# Designing a minibinder against guanylate kinase

Our target is guanylate kinase from a Gammaproteobacteria bacterium.

Target sequence: MNSKSKRSGRLFVISAPSGAGKTSLVNALLRADRSLIASISHTTRPKREGEKEGEHYYFCDRANFVAMQSKSAFLEHACVFGHLYGTSAESVDAHLSKGLDVVLEIDWQGARKVREKEPSVTSIFVLPPSRSALVERLLARGKDSSEEIQRRTNLAVDEISHFDEFDYVLVNDDFDEALVELTNIISSVRNGKLLPKSQVADLVARLLSDKSRFE

Starting binder: SSEEEERRELYEVLKRYYRALRRQRRRERGEDDDEDDEEEDEEMAEQLMRVAENFTLEEIEELKRRVRARIAQ

Structure prediction before any mutation:
């Protein structure tokens, strides 16, 4: 049996709770590294003001998404708040076969599904530096009621509880330092070197501490 | 006490934040500022104080600093 297409590129997953600053870090990483490309997801969510087809998402209707799903076209897919999101397996394979490294910006559920199909994936989780930073950054997103802020905080806490499923954990406090650390992880993986895991257990315990107070 | 003072200061900073956000939104829509919404700003700040209810003094001081920095932007 012939092997599948030769893939010299590496697959990376980067996940973060809302408020961790993942998007700005990944954009800066992509600008600095010409061998690294972001995978653009398909979504059934309506396009928002300022979004561009093929840049932020491939926007498609539900019928087209379900057709792709039925043909096993997605490396991972999920339903989030009633909208479907998926990562094209063919698109990812094409880039890896050209020797490009690919970044998937997906949540922990998608990351888990990708690892099942691509055990060699390197996964990175981005943490906020404190509960205060998490709350402040959620406030800064703007237009949300205090009830929505509470709900988003609880969701972020739940997402953070999955940090230990990831190969590397990055704390985004100082942007430039976080970018250097992210770049070092990418570079080390490319060179076949393992970096020590960050020691974040105490930070995570503090980020999650609310749940223990009401027993 | 020092913790009571820090929490009171955080509440005032949050009120300022919500007032600034409300006024920014109204300017984007071409509407004049409306002082009648001050009660809403207070209610939102109070609800946020509940999100931070179990924060330590250090965390309260940090949140206050971070929100002040956002207002200055």
């Amino acid at each position: 049996m012939n092997s599948k297409s030769k893939r010299s590129g590496r697959l990376f997953v980067i996940s973060a709770p809302s408020g961790a600053g993942k998007t700005s870090l990944v954009n800066a990483l992509l600008r600095a590294d010409r061998s690294l490309i972001a995978s653009i997801s398909h979504t059934t969510r309506p396009k928002r003001e300022g979004e561009k087809e093929g840049e932020h998402y491939y926007f498609c209707d539900r019928a087209n998404f379900v057709a792709m799903q039925s043909k096993s076209a997605f490396l991972e897919h999920a339903c989030v708040f009633g909208h479907l999101y998926g990562t094209s397996a063919e698109s990812v394979d094409a880039h890896l076969s050209k020797g490009l490294d690919v970044v998937l910006e997906i949540d922990w559920q998608g990351a888990r599904k990708v690892r099942e199909k691509e055990p060699s994936v390197t996964s990175i989780f981005v943490l906020p530096p404190s509960r205060s930073a998490l709350v402040e950054r959620l406030l800064a997103r703007g237009k949300d009621s205090s009830e929505e802020i509470q709900r988003r905080t609880n969701l972020a806490v739940d997402e953070i509880s999955h940090f230990d499923e990831f190969d590397y954990v990055l704390v985004n406090d100082d942007f430039d330092e976080a970018l250097v650390e992210l770049t070092n992880i990418i570079s080390s993986v490319r060179n076949g070197k393992l970096l020590p895991k960050s020691q974040v257990a105490d930070l995570v315990a503090r980020l999650l501490s609310d749940k223990s107070r009401f027993e | 006490s020092s913790e009571e003072e820090e929490r009171r200061e955080l509440y005032e900073v949050l009120k300022r934040y919500y007032r600034a956000l409300r006024r920014q939104r109204r300017r984007e829509r071409g509407e004049d500022d409306d002082e009648d919404d001050e009660e809403e700003d207070e209610e939102m700040a109070e609800q946020l104080m509940r999100v931070a209810e179990n924060f330590t003094l250090e965390e309260i001081e940090e949140l206050k600093r971070r929100v002040r920095a956002r207002i200055a932007q």

Every structure here is generated by a model, and every effect on binding is predicted from those structures rather than measured.

## The binder's loop and third helix

We begin with F55H and E62D, which together are predicted to strongly disfavour interaction with the target. In the starting design, our template, loop residue Phe55 rests against the target's Arg131 and Ser132, while Glu62 in helix 3 hydrogen-bonds to the target's Ser130 and touches Ser132. Histidine is more polar than phenylalanine, and aspartate is shorter than glutamate. The variant has no reliable pose, so we cannot say which matters.

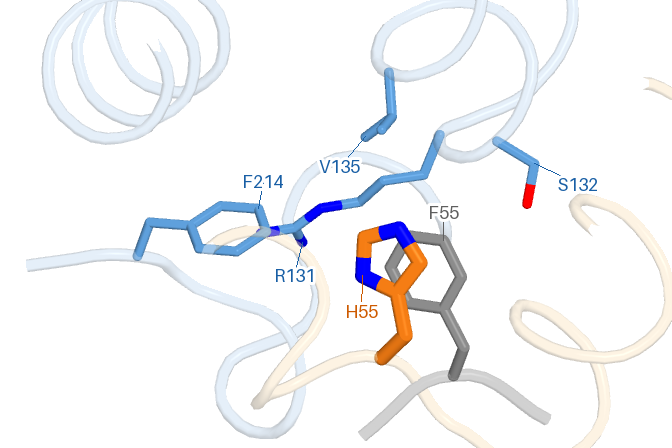
F55H near the target's Arg131, Ser132 and Val135, with the old side chain gray, the new one orange and target residues blue. Dashes in these pictures mark polar contacts in a single prediction; the text follows the consensus of the predictions, so the two can differ.

With V51E and F55M, we expect a much looser binder than the template. Val51, in helix 2, lies against the target's Gln150. The pair puts a charge there and trades the loop's aromatic ring for a flexible chain. Either could explain why the placement becomes uncertain.

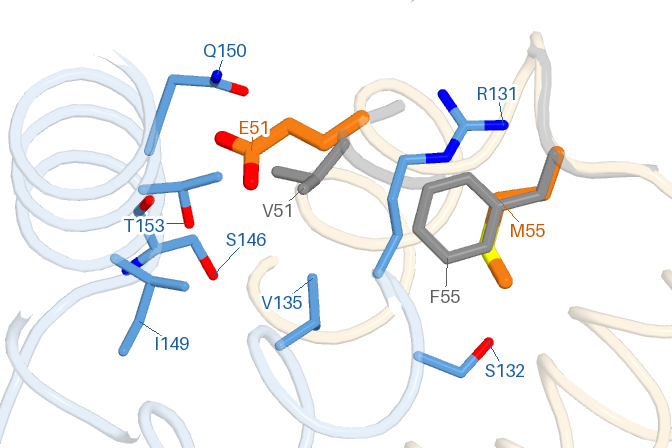
V51E and F55M, laid onto the template's pose, near the target's Arg131, Val135 and Gln150.

Next come N54D and R66K, and predicted affinity falls sharply. The binder's Asn54 hydrogen-bonds to the target's Arg131, while its Arg66 lies on Ala133 and Glu136 and forms a salt bridge with Asp173. Lysine keeps the charge but lacks arginine's broad, hydrogen-bonding tip. With no dependable pose, the two effects remain entangled.

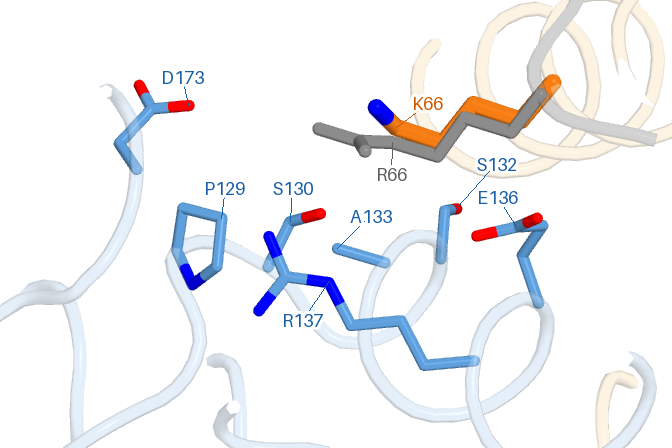
R66K near the target's Ala133, Glu136 and Asp173.

Under E62Y, the modelled interaction is heavily disfavoured, and the binder finds no convincing placement. This single substitution tells us that position 62 is sensitive. A bulky ring probably cannot reproduce glutamate's hydrogen bond to the target's Ser130.

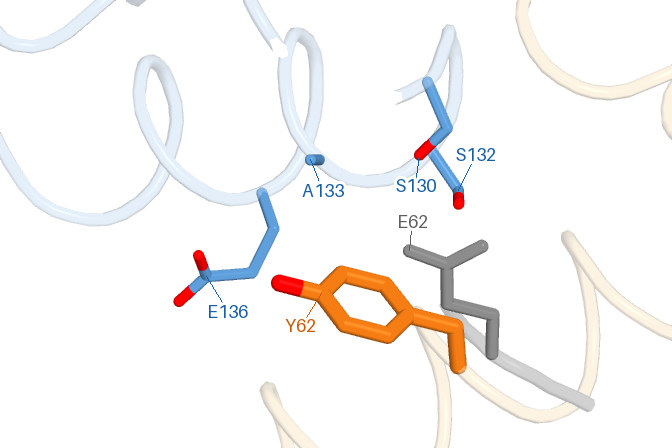
E62Y near the target's Ser130 and Ser132.

R66V with R70M is likewise predicted to bind far more loosely. The binder's Arg70 forms a salt bridge with the target's Glu136 and touches Ala140. Neutral side chains at 66 and 70 can pair with neither Asp173 nor Glu136, which plausibly explains the lack of a settled pose.

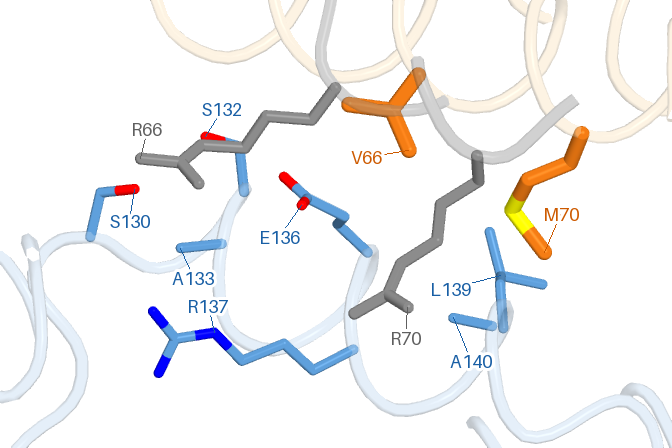
R66V and R70M near the target's Ala133, Glu136 and Ala140.

For L14D with L63Y, computed affinity drops steeply. The binder's Leu14 only grazes the target's Leu139, whereas Leu63 nestles against Ser132, Val135 and Glu136. A charge beside a hydrophobic residue could hurt, as could a large ring in a snug site. The uncertain pose cannot distinguish them.

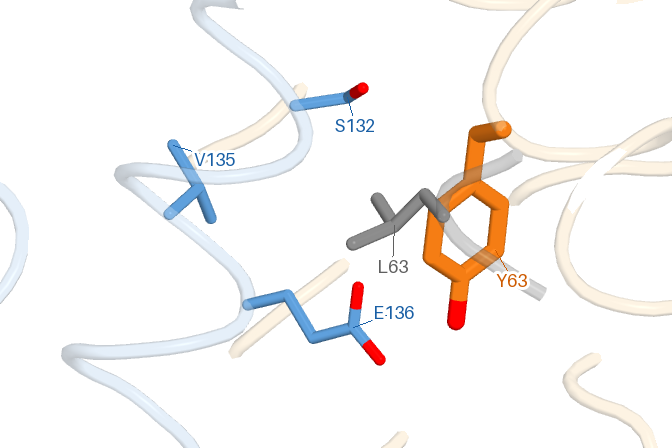
L63Y near the target's Ser132, Val135 and Glu136.

## The binder's first and third helices

Now take R23Q and R68Q, which are predicted to favour the interaction. These positions, in helices 1 and 3, make no lasting contact with the target before or after. The pair removes two positive charges, but the contacts do not explain the gain. Both substitutions enter the template.

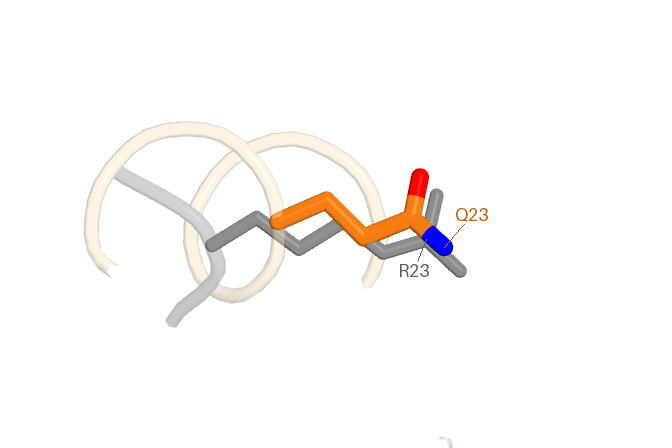
R23Q, with no target residue close enough to be drawn.

Adding L21Q gives a binder expected to be tighter than that template. Leu21, in helix 1, just brushes the target's Gly142, and glutamine makes no persistent contact. A polar residue may suit this edge better, though that is an inference. We carry L21Q forward.

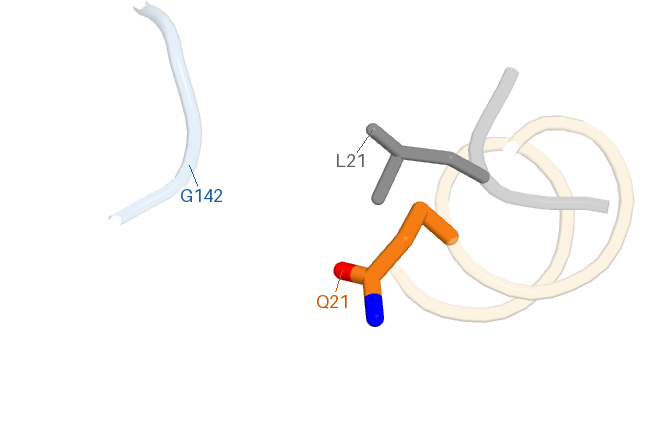
L21Q near the target's Gly142.

With E62D and R66K, predicted affinity is greatly reduced. The binder's Asp62 still touches the target's Ser132 but loses the hydrogen bond to Ser130. Lys66 lies against Ser132, Ala133 and Glu136, yet the salt bridge to Asp173 is gone, and the binder's Leu63 also loses contact with Ser132. Notice that both charges are preserved, which suggests that reach and shape matter here.

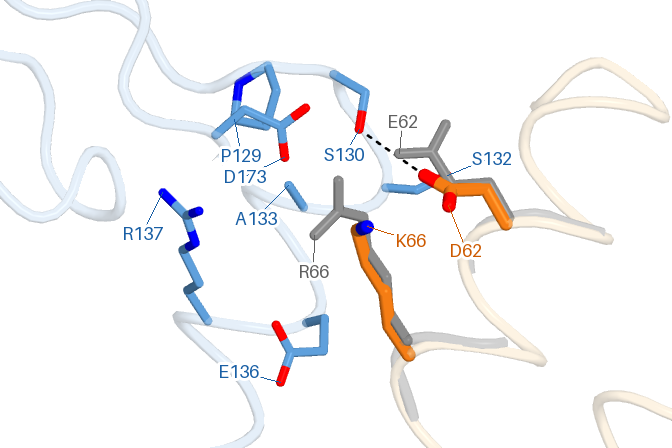
R66K and E62D near the target's Ser130, Ser132 and Asp173.

Under Y17F, the modelled interaction is essentially unaffected. Tyr17, in helix 1, leans on the target's Leu139 and hydrogen-bonds to its backbone. Phenylalanine keeps the packing without the bond, so the hydroxyl appears dispensable. The template retains tyrosine.

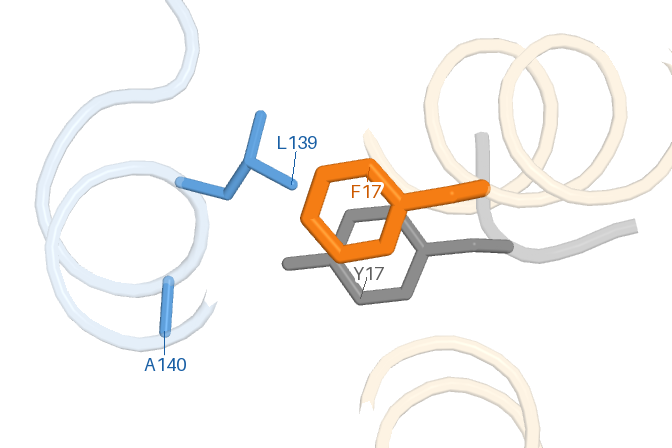
Y17F near the target's Leu139 and Ala140.

L14A with R66H should bind much more loosely, according to the prediction, and yields no trustworthy pose. Alanine trims a marginal contact with the target's Leu139. Histidine, shorter than arginine and mostly neutral, is a poor partner for the target's Asp173. I suspect position 66, but the pair cannot establish that.

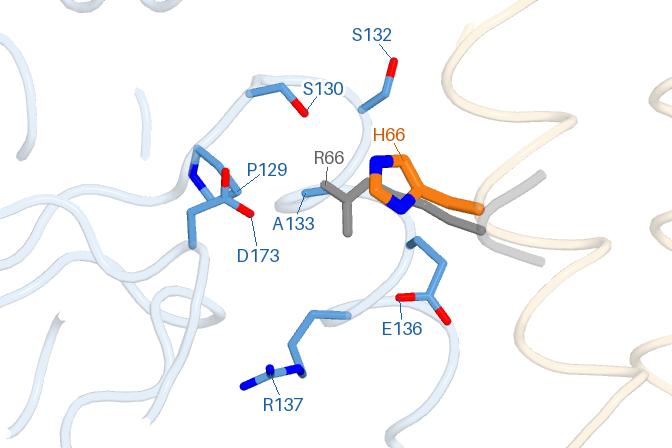
R66H near the target's Ala133, Glu136 and Asp173.

For N54Q with L63K, computed affinity falls far below the template's, and the placement is again doubtful. In the current template, the binder's Asn54 hydrogen-bonds to the target's Asp210, and glutamine's extra length could disturb that. Lysine, meanwhile, brings a charge to where leucine meets the target's hydrophobic Val135.

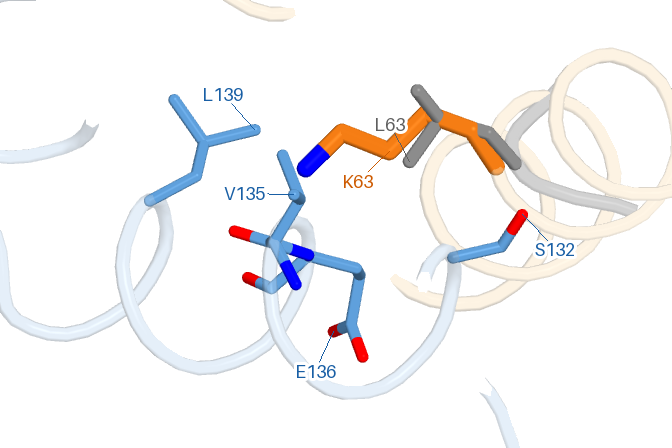
L63K, laid onto the template's pose, near the target's Ser132, Val135 and Glu136.

Y18R and E62R together are predicted to strongly disfavour binding. The binder's Tyr18 sits against the target's Leu139, and arginine replaces that ring with a charged chain. At 62, the charge reverses and the carboxylate that bonds to the target's Ser130 disappears. No clear pose emerges, consistent with the other substitutions' poor showing at 62, though Y18R may contribute.

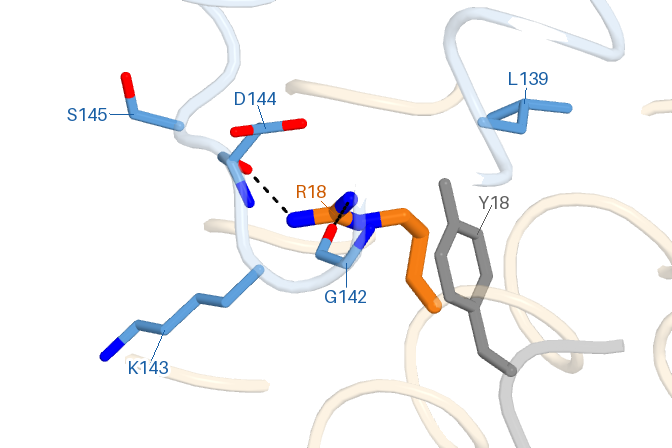
Y18R near the target's Leu139, Gly142 and Lys143.

## Around the target's Val135 and Ser146

With F55H alone, we expect a far looser binder. The template's Phe55 spans the target's Arg131, Ser132 and Val135, while histidine keeps only Arg131. A smaller, more polar ring seems unable to cover this patch, so F55H is costly even without E62D.

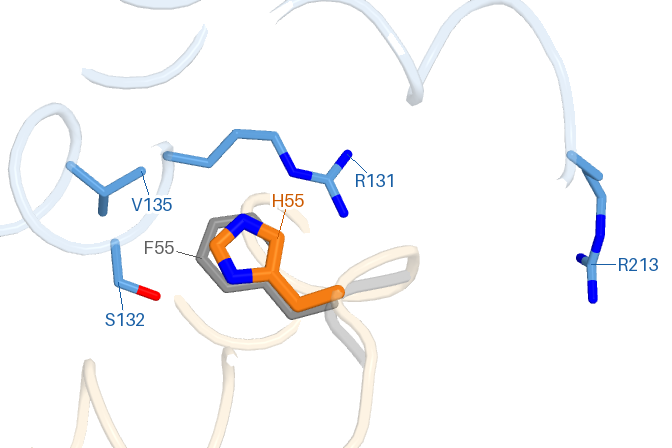
F55H near the target's Arg131, Ser132 and Val135.

Q47E decreases predicted affinity, though less severely. Gln47, in helix 2, rests on the target's Ser146. Glutamate hardly reaches that serine, although the binder's Leu48 gains a backbone hydrogen bond to it. The added negative charge may be unwelcome, but the contacts leave the cause open.

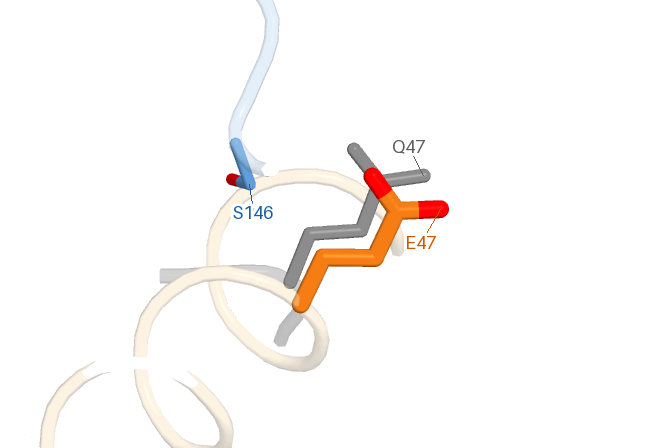
Q47E near the target's Ser146.

Under L48I with F55D, the modelled interaction is strongly disfavoured, with no credible pose. The binder's Leu48 meets the target's Leu139 and Ile149, and isoleucine branches differently. Aspartate at 55 might seem a natural partner for the target's Arg131, but it gives up the hydrophobic surface that covers Val135. Either change could be responsible.

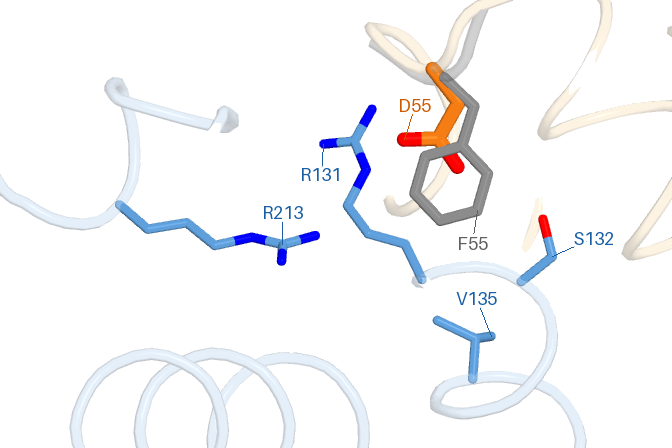
F55D, laid onto the template's pose, near the target's Arg131, Ser132 and Val135.

Q47G with R50N is predicted to bind more tightly than the template, and we keep both. In helix 2, Gly47 makes only glancing contact with the target's Ser146, and Asn50 skims its Gln150 as arginine did. The binder's Leu48 also loses its packing against Ile149. These contacts do not account for the gain, and neither substitution can claim it alone.

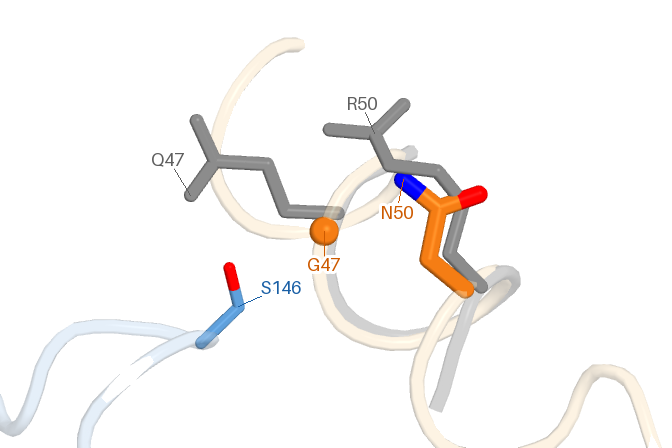
Q47G and R50N near the target's Ser146.

With L63Y by itself, computed affinity drops sharply and no reliable placement is found. Leucine fits against the target's Ser132, Val135 and Glu136, where tyrosine is probably too bulky and polar. So L63Y is damaging even without L14D.

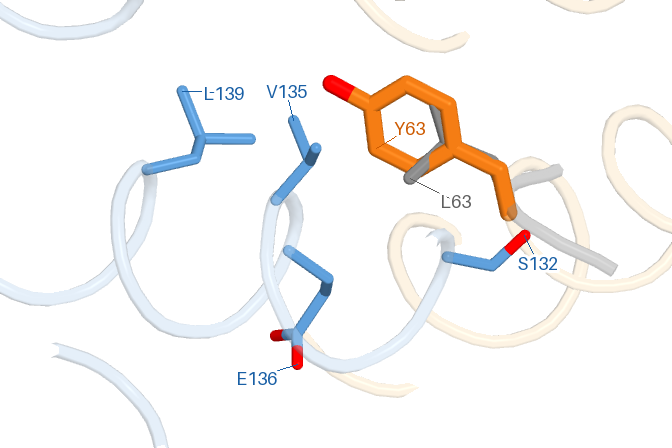
L63Y near the target's Ser132, Val135 and Glu136.

## What the target wants

The best design carries L21Q, R23Q, Q47G, R50N and R68Q. It is predicted to bind far better than the start, with a confidently modelled interface.

Final binder: SSEEEERRELYEVLKRYYRAQRQQRRRERGEDDDEDDEEEDEEMAEGLMNVAENFTLEEIEELKRRVQARIAQ

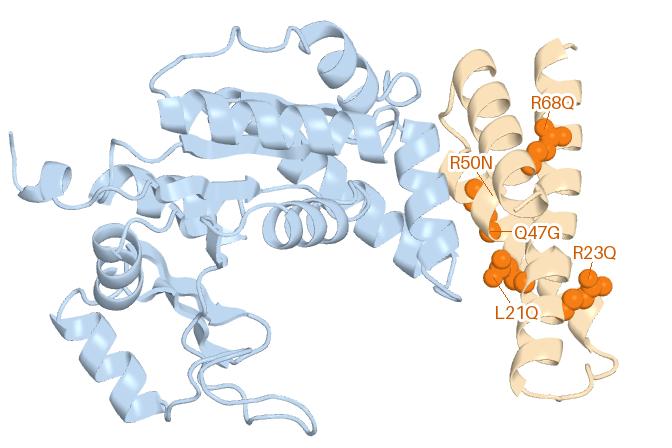
The final complex, with the target pale blue, the binder pale orange and the side chains that differ from the start as orange spheres.

The predictions favour preserving the binder's loop and helix 3 contacts with the target's stretch from Ser130 to Ala140. The clearest evidence comes from single substitutions. Position 55 prefers a nonpolar ring over the target's Arg131, Ser132 and Val135. Position 62 prefers glutamate, which reaches Ser130, and position 63 prefers leucine beside Val135.

The binder's Arg66 and Arg70 also look worth keeping for their salt bridges to the target's Asp173 and Glu136, although they change only in paired substitutions. Its Glu59 pairs with the target's Arg131 but is untested, and Asn54 bonds to that arginine through a backbone hydrogen bond. The binder's Tyr17, Tyr18 and Leu48 surround the target's Leu139, with phenylalanine serving about equally well at 17, while Val51 meets Val135 and Gln150.

The predictions argue against polar replacements at 55, bulk at 62 or 63, glutamate at 47, and assuming that a matching charge makes a safe swap. The gains they favour come from neutral residues at the edge of the interface or away from it, with the central contacts left in place.